Mutating a minibinder against an unannotated protein from Actinomycetota

The target is an unannotated protein from Actinomycetota.

Target sequence: MLKGRRMAFDYGDARIGIAISDMDGLLAVPLATVKNVLETRENELRALVAEYSPIHLYVGRPLHLSGKEGESSAKAQAFSELLKDITGIPVSLIDERLSTVSAARALKEAGRTAKQARKVIDEAAAVEILEMALNAEKAKR

Starting binder sequence: DDEEEEEKALKFLKKIFERQAKKVMKYIKNPSLIKLLKKLFKKLIKYGFKIGVPFNHYEKRFLIFLQ

Predicted starting complex, target first:
């Protein structure tokens, strides 16, 4: 695998969960949660990306079997384009159908998440997205 | 309820830790991997302490390993 950190994002309307890898792309760990507020999110995302200097960014593409699939996927696509614009780093979408991301997302949707649990759940979803991305990179070898 | 959601979140974080810890053991204690695992462990301990849940087996072994 190419040397460098990878970063993954679980995009949500209220919050963005973020995970980071090591330089060899072997581990995926939670990093941070960014509030999805138009006035502040770009600066926060820029600062995180500058601090860790990832070589590739990954954004989860939500799976919906109901009639709202296009809206959620469009939001993830738009967010990936924003990330590319503000960082200049390649961004790929990760299809969430093939991971445990659905379980983390179901927890987020099942209840009004306690404040203490919100960051953990958002960041856990981002870790699962990153694990999928890392496994896909390894499979291309 | 809040307590149930907090415990489910802790279970997710513990599963992430266990999965990464297994990788670290596989890669012969690579120092850069250990640094990331330490950060994850600190996050796990902080959250578990905040919600009053004790360490599991992997957390206790990793704590000893870090010593």
């Amino acid at each position: 695998m190419l040397k460098g950190r990878r970063m993954a994002f679980d995009y949500g309307d209220a919050r963005i969960g973020i995970a980071i890898s090591d330089m060899d792309g072997l581990l995926a760990v939670p990093l941070a949660t960014v509030k999805n507020v138009l006035e502040t999110r770009e600066n926060e995302l820029r600062a995180l990306v500058a601090e860790y200097s990832p070589i590739h960014l990954y954004v989860g593409r939500p799976l919906h079997l109901s009639g709202k699939e296009g809206e959620s996927s469009a939001k993830a696509q738009a967010f990936s384009e924003l990330l590319k614009d503000i960082t200049g780093i390649p961004v790929s979408l990760i299809d969430e159908r093939l991971s445990t991301v659905s379980a983390a997302r179901a927890l987020k949707e099942a209840g009004r998440t306690a404040k203490q649990a919100r960051k953990v759940i958002d960041e856990a979803a981002a870790v699962e997205i990153l694990e999928m991305a890392l496994n896909a990179e390894k499979a291309k070898r | 309820d809040d307590e149930e959601e907090e415990e489910k979140a802790l279970k997710f974080l513990k599963k992430i830790f266990e999965r990464q810890a297994k990788k670290v053991m596989k890669y012969i204690k690579n120092p850069s991997l250990i640094k990331l695992l330490k950060k994850l462990f600190k996050k796990l301990i902080k959250y578990g302490f905040k919600i009053g849940v004790p360490f599991n087996h992997y957390e206790k072994r990793f704590l000893i390993f870090l010593q």

All structures and effects described here are computed predictions, untested by experiment.

Problem 1. What happens when the starting binder receives E5→K in helix 1 and L36→Y in helix 2?

Solution. The pair is predicted to destabilize the complex severely. Originally, E5 rests against the target's T113 and hydrogen-bonds to its A114 backbone, while L36 meets its D22. The mutant cannot be placed reliably, so neither charge reversal nor added bulk can be singled out. The starting design stays.

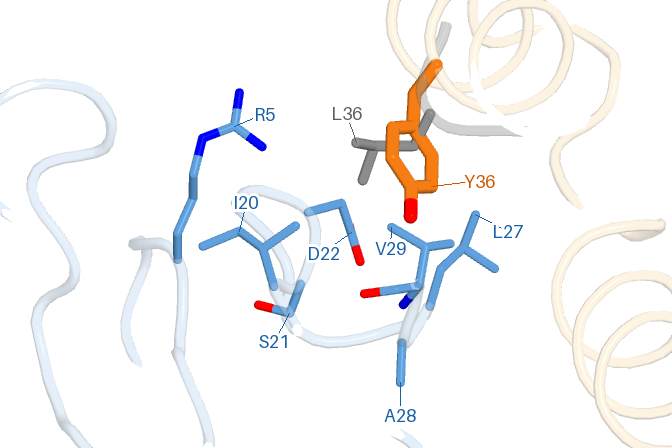
L36→Y, overlaid on the earlier pose near target D22, L27 and V29, with the old side chain gray, the new one orange and target residues blue. Throughout, dashed lines are the polar contacts of just the one model drawn; the discussion ignores those that don't recur across predictions.

Problem 2. How does E5→D fare together with I51→L in helix 2?

Solution. These mutations are expected to hurt and are dropped. Aspartate keeps the charge but shortens the reach toward target T113 and A114, while I51 only grazes target Q116 to begin with. The new pose is uncertain, leaving the cause open.

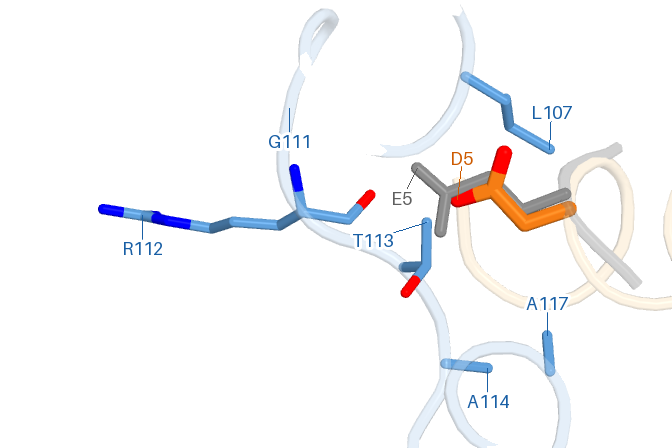
E5→D beside target T113 and A114.

Problem 3. What about E5→V with S32→D in helix 2?

Solution. This design is expected to enhance affinity and becomes the best design so far. V5 trades glutamate's hydrogen bond for packing against target A110, G111 and A114, small residues suited to a compact nonpolar neighbor. Where S32 has no lasting contact, D32 forms a salt bridge with target R5 and a hydrogen bond to the target's M23 backbone, despite the like charge of target D22 nearby. Either mutation could supply the gain.

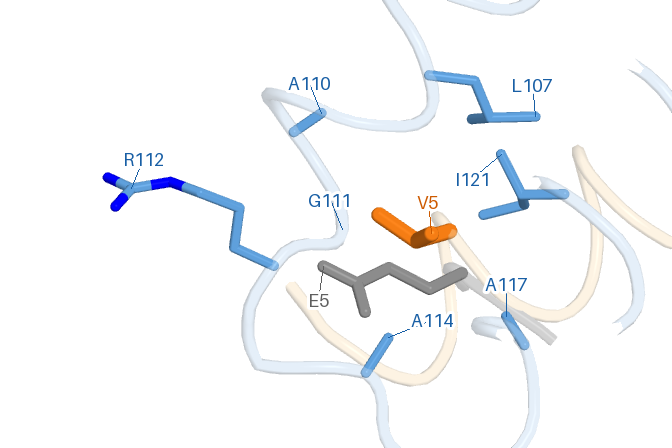
E5→V among target A110, G111 and A114.

Problem 4. With V5 and D32 carried forward, what does I51→V do?

Solution. It is expected to reduce affinity, so I51 stays. Both side chains merely brush target Q116, which binder Y47 now packs against. The contacts do not explain the loss.

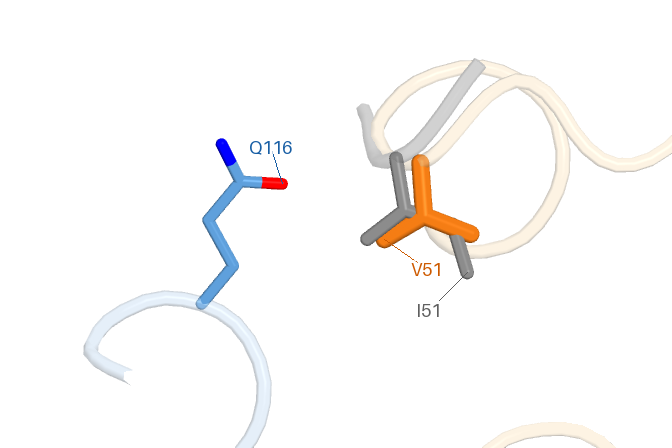
I51→V near target Q116.

Problem 5. What follows from D2→L and K23→F, both in helix 1?

Solution. Strong destabilization is predicted, and neither is kept. D2 hydrogen-bonds to target T113, while K23 pairs with target E131 and hydrogen-bonds to the target's L26 backbone. Nonpolar side chains cannot make such bonds, which may be why no dependable pose emerges.

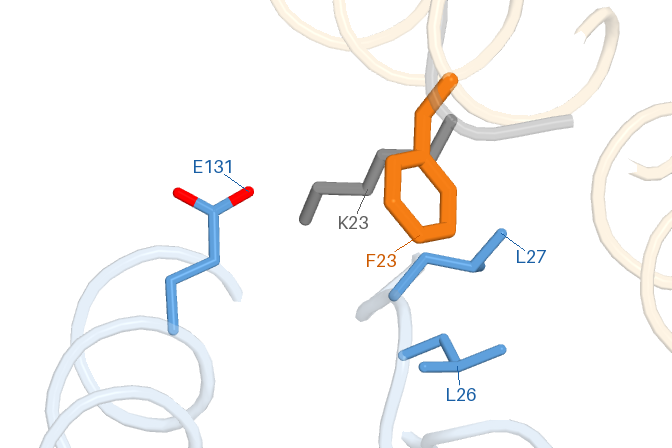
K23→F beside target L26, L27 and E131.

Problem 6. How does the binder respond to L13→W in helix 1 and K50→H in helix 2?

Solution. The combination is expected to hurt and is set aside. W13 retains leucine's contact with target V120, hydrogen-bonds to that residue's backbone and reaches target P30. H50 hydrogen-bonds to target Q116, where lysine only packs. These apparent gains leave the result unexplained.

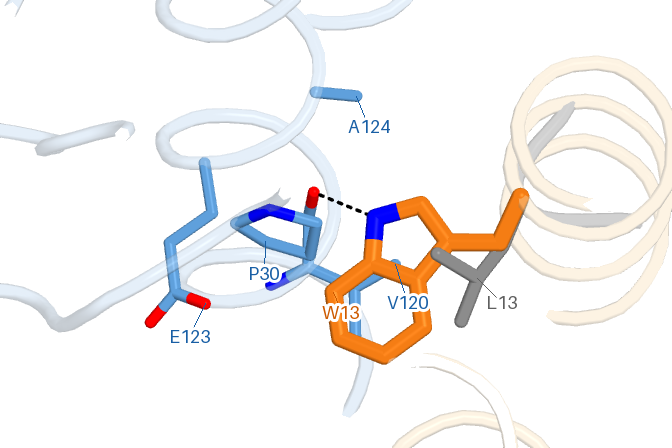
L13→W near target P30 and V120.

Problem 7. What is the effect of K39→I in helix 2?

Solution. Predicted affinity is essentially unchanged, and K39 stays. Isoleucine gives up lysine's hydrogen bond to target Y52 and only skims target P30, suggesting that this bond contributes little.

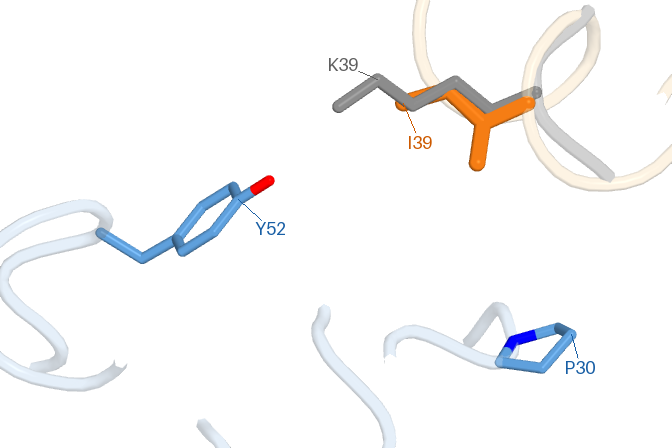
K39→I with target P30 and Y52.

Problem 8. What does R61→Y do in helix 3?

Solution. It is predicted to stabilize the complex and is carried forward. Neither residue holds a lasting contact with the target. Elsewhere, binder F12 gains packing against target L107, and binder Y47 replaces K50 against target Q116. An indirect effect through the binder's fold is plausible, though unproven.

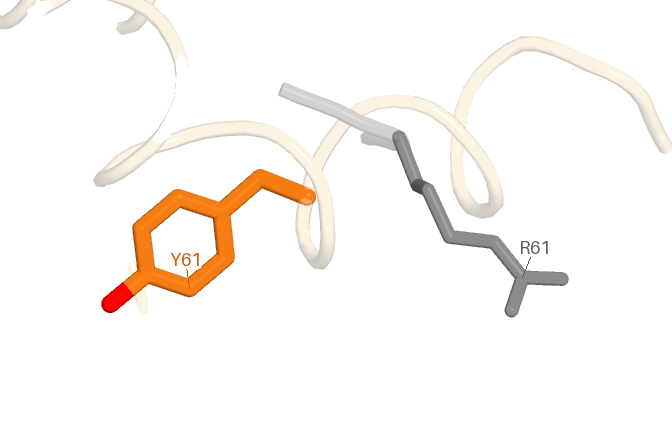
R61→Y, with the old binder overlaid on the new pose and no target residue close enough to draw.

Problem 9. How does K23→M fare on its own?

Solution. It is expected to reduce affinity sharply, so K23 remains. Methionine has a similar length, but lacks the charged amine that engages target E131 and the target's L26 backbone. As with phenylalanine here, the binder has no trustworthy placement, suggesting that lysine's polar tip helps anchor it.

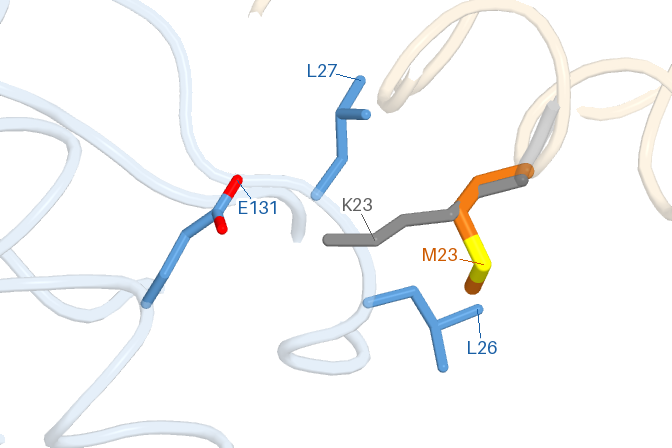
K23→M beside target L26, L27 and E131.

Problem 10. What if E6→D, K8→I and R19→I in helix 1 accompany Y47→L in helix 2?

Solution. Together they are expected to hurt badly and are discarded. R19's salt bridges to target E128 and E131 disappear. Y47 covers target Q116, A117 and V120, whereas leucine scarcely reaches V120. Positions 6 and 8 also loosen from target Q116 and L107, respectively. Lost charge pairing and lost packing may both contribute.

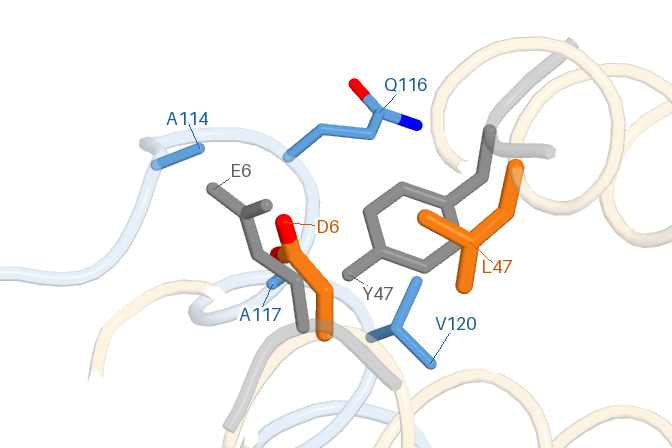
Y47→L and E6→D near target A114, Q116, A117 and V120.

Problem 11. What comes of D2→E with Q20→K in helix 1?

Solution. The complex is predicted to become far less stable, so neither is adopted. Q20 lies against target L27 and hydrogen-bonds to the target's A28 backbone. Lysine may suit that spot less well than a neutral amide, or the longer E2 may disturb the bond to target T113. The pose is too uncertain to decide.

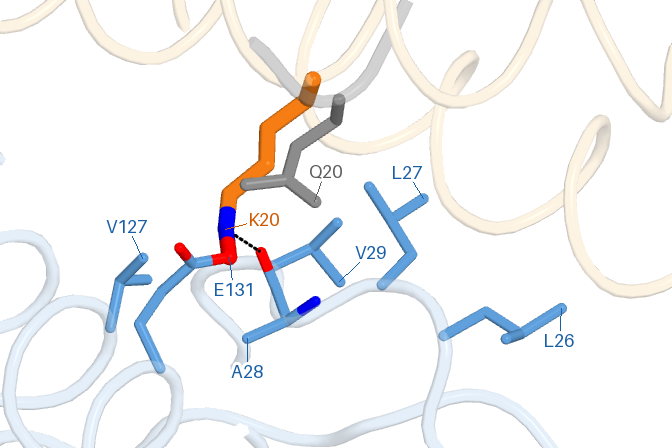
Q20→K near target L27, A28 and E131.

Problem 12. Does L33→F in helix 2 help or hurt?

Solution. It is expected to hurt, and L33 stays. Both residues meet target D22, L26 and L27, but binder F12 loses target L107 and binder Y47 loses target Q116. The larger ring may shift the binder without finding new partners.

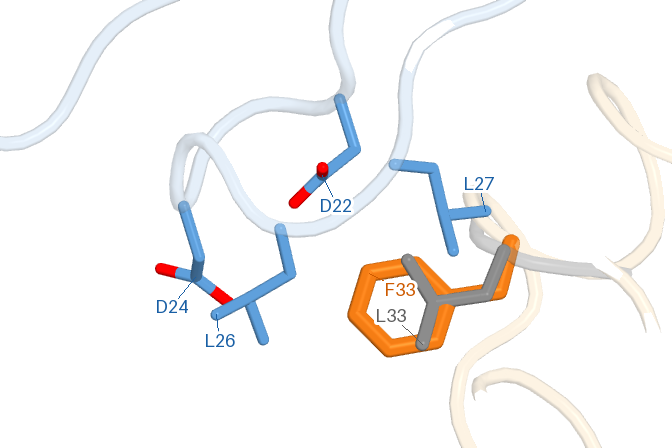
L33→F against target D22, L26 and L27.

Problem 13. What does Y47→T do alone?

Solution. This mutation is predicted to destabilize the complex and is dropped. Threonine keeps target V120 but loses target Q116 and A117, probably because it is too short to span the surface that tyrosine covers.

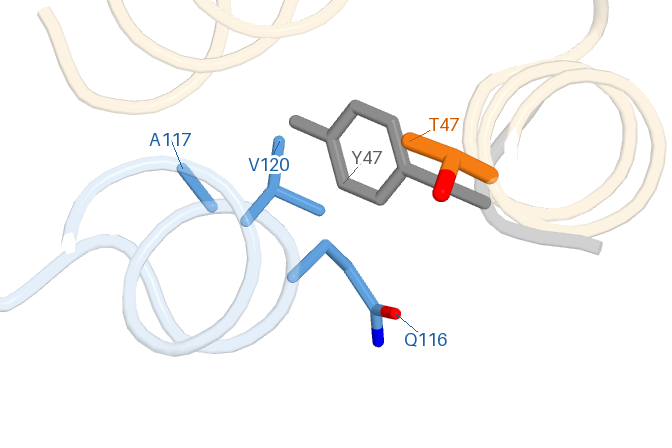
Y47→T beside target Q116, A117 and V120.

Problem 14. How do V5→P and A9→V in helix 1 combine with K43→D and K50→L in helix 2?

Solution. A large reduction in affinity is expected, so all are rejected. K43 packs against target P30 and L31 and forms a salt bridge with target E123, whereas D43 confronts that glutamate with a like charge. P5 retains only target A110 and may strain the helix. V9 adds target V120, and L50 makes no stable contact. Repulsion and proline are plausible causes, but neither is isolated.

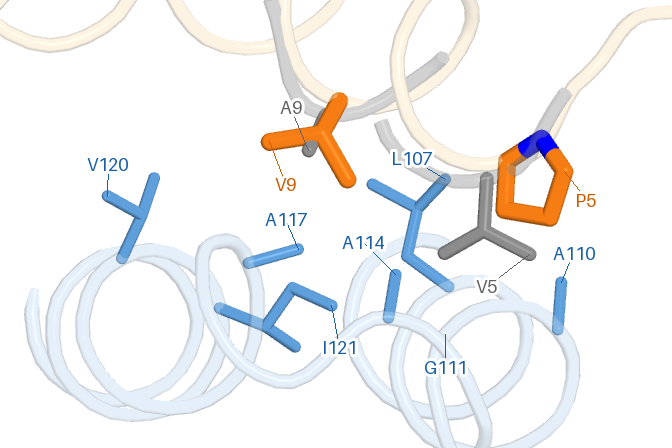
V5→P and A9→V near target A110, V120 and I121.

Problem 15. What results from I16→L and V24→S in helix 1?

Solution. They are predicted to destabilize the complex greatly and are not kept. L16 retains target A124 and V127 and adds target E128, while serine largely gives up valine's packing against target L27. Binder R19 loses its salt bridge to target E131, and binder D2 and V5 leave target A114, hinting that the helix sits differently.

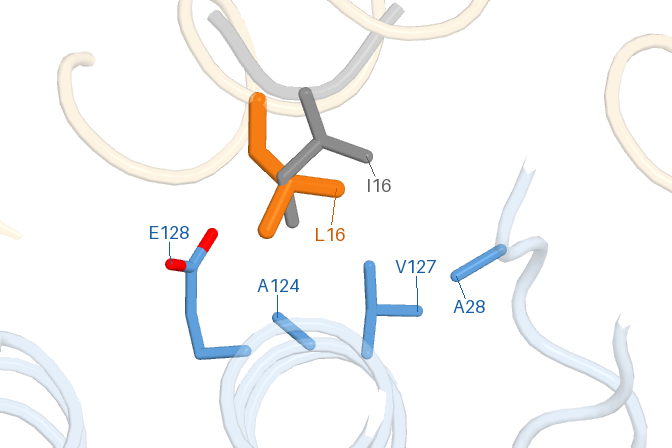
I16→L among target A124, V127 and E128.

Problem 16. What happens when F12→L in helix 1 joins K35→R, K39→M and L40→F in helix 2?

Solution. The set is expected to enhance affinity over the best design so far and is kept. L12 holds target A104, L107 and A124 but leaves the target's charged E128. M39 exchanges the hydrogen bond to target Y52 for packing against target L31. F40, like leucine, covers target V29 and P30, and binder L36 gains target L27. Better nonpolar fit may outweigh R35's approach to the like-charged target R5, though no single mutation can be credited.

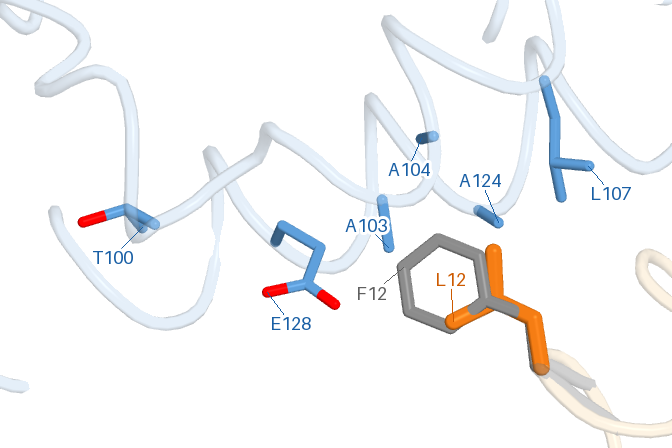
F12→L among target A104, L107 and A124.

This last design is the best overall. It carries E5→V, F12→L, S32→D, K35→R, K39→M, L40→F and R61→Y, and is predicted to form a far more stable complex than the start.

Final binder sequence: DDEEVEEKALKLLKKIFERQAKKVMKYIKNPDLIRLLKMFFKKLIKYGFKIGVPFNHYEKYFLIFLQ

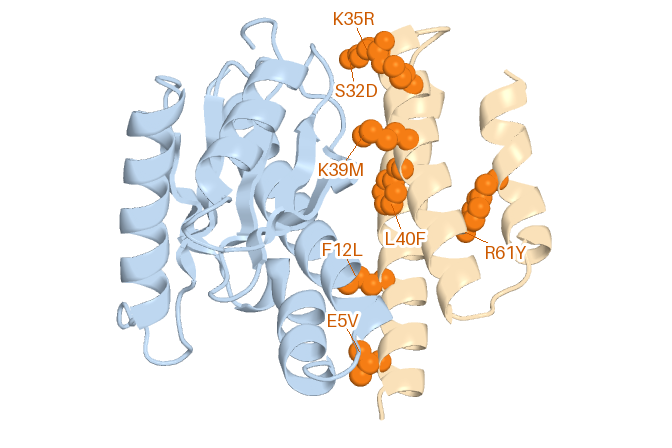
The whole final complex, with the target pale blue, the binder pale orange and side chains that differ from the start as orange spheres.

On binder helix 1, the predictions favor nonpolar side chains at 5, 9, 12, 13 and 16, facing the target's alanine-rich surface around L107, A110, V120, I121 and A124. Polar anchors flank them: D2 at target T113, R19 and K23 at the target's acidic E128 and E131 patch, and Q20 at its A28 backbone. Of these, K23 has the clearest support.

On helix 2, they favor aspartate at 32 near target R5, leucines at 33 and 36 against target L27, sizable nonpolar residues at 39 and 40 over target V29 to L31, lysine at 43 opposite target E123, and tyrosine at 47 across target Q116, A117 and V120. Away from the interface, tyrosine is preferred at 61. The predictions argue against removing or reversing the anchoring charges, shrinking Y47 or enlarging L33 to phenylalanine.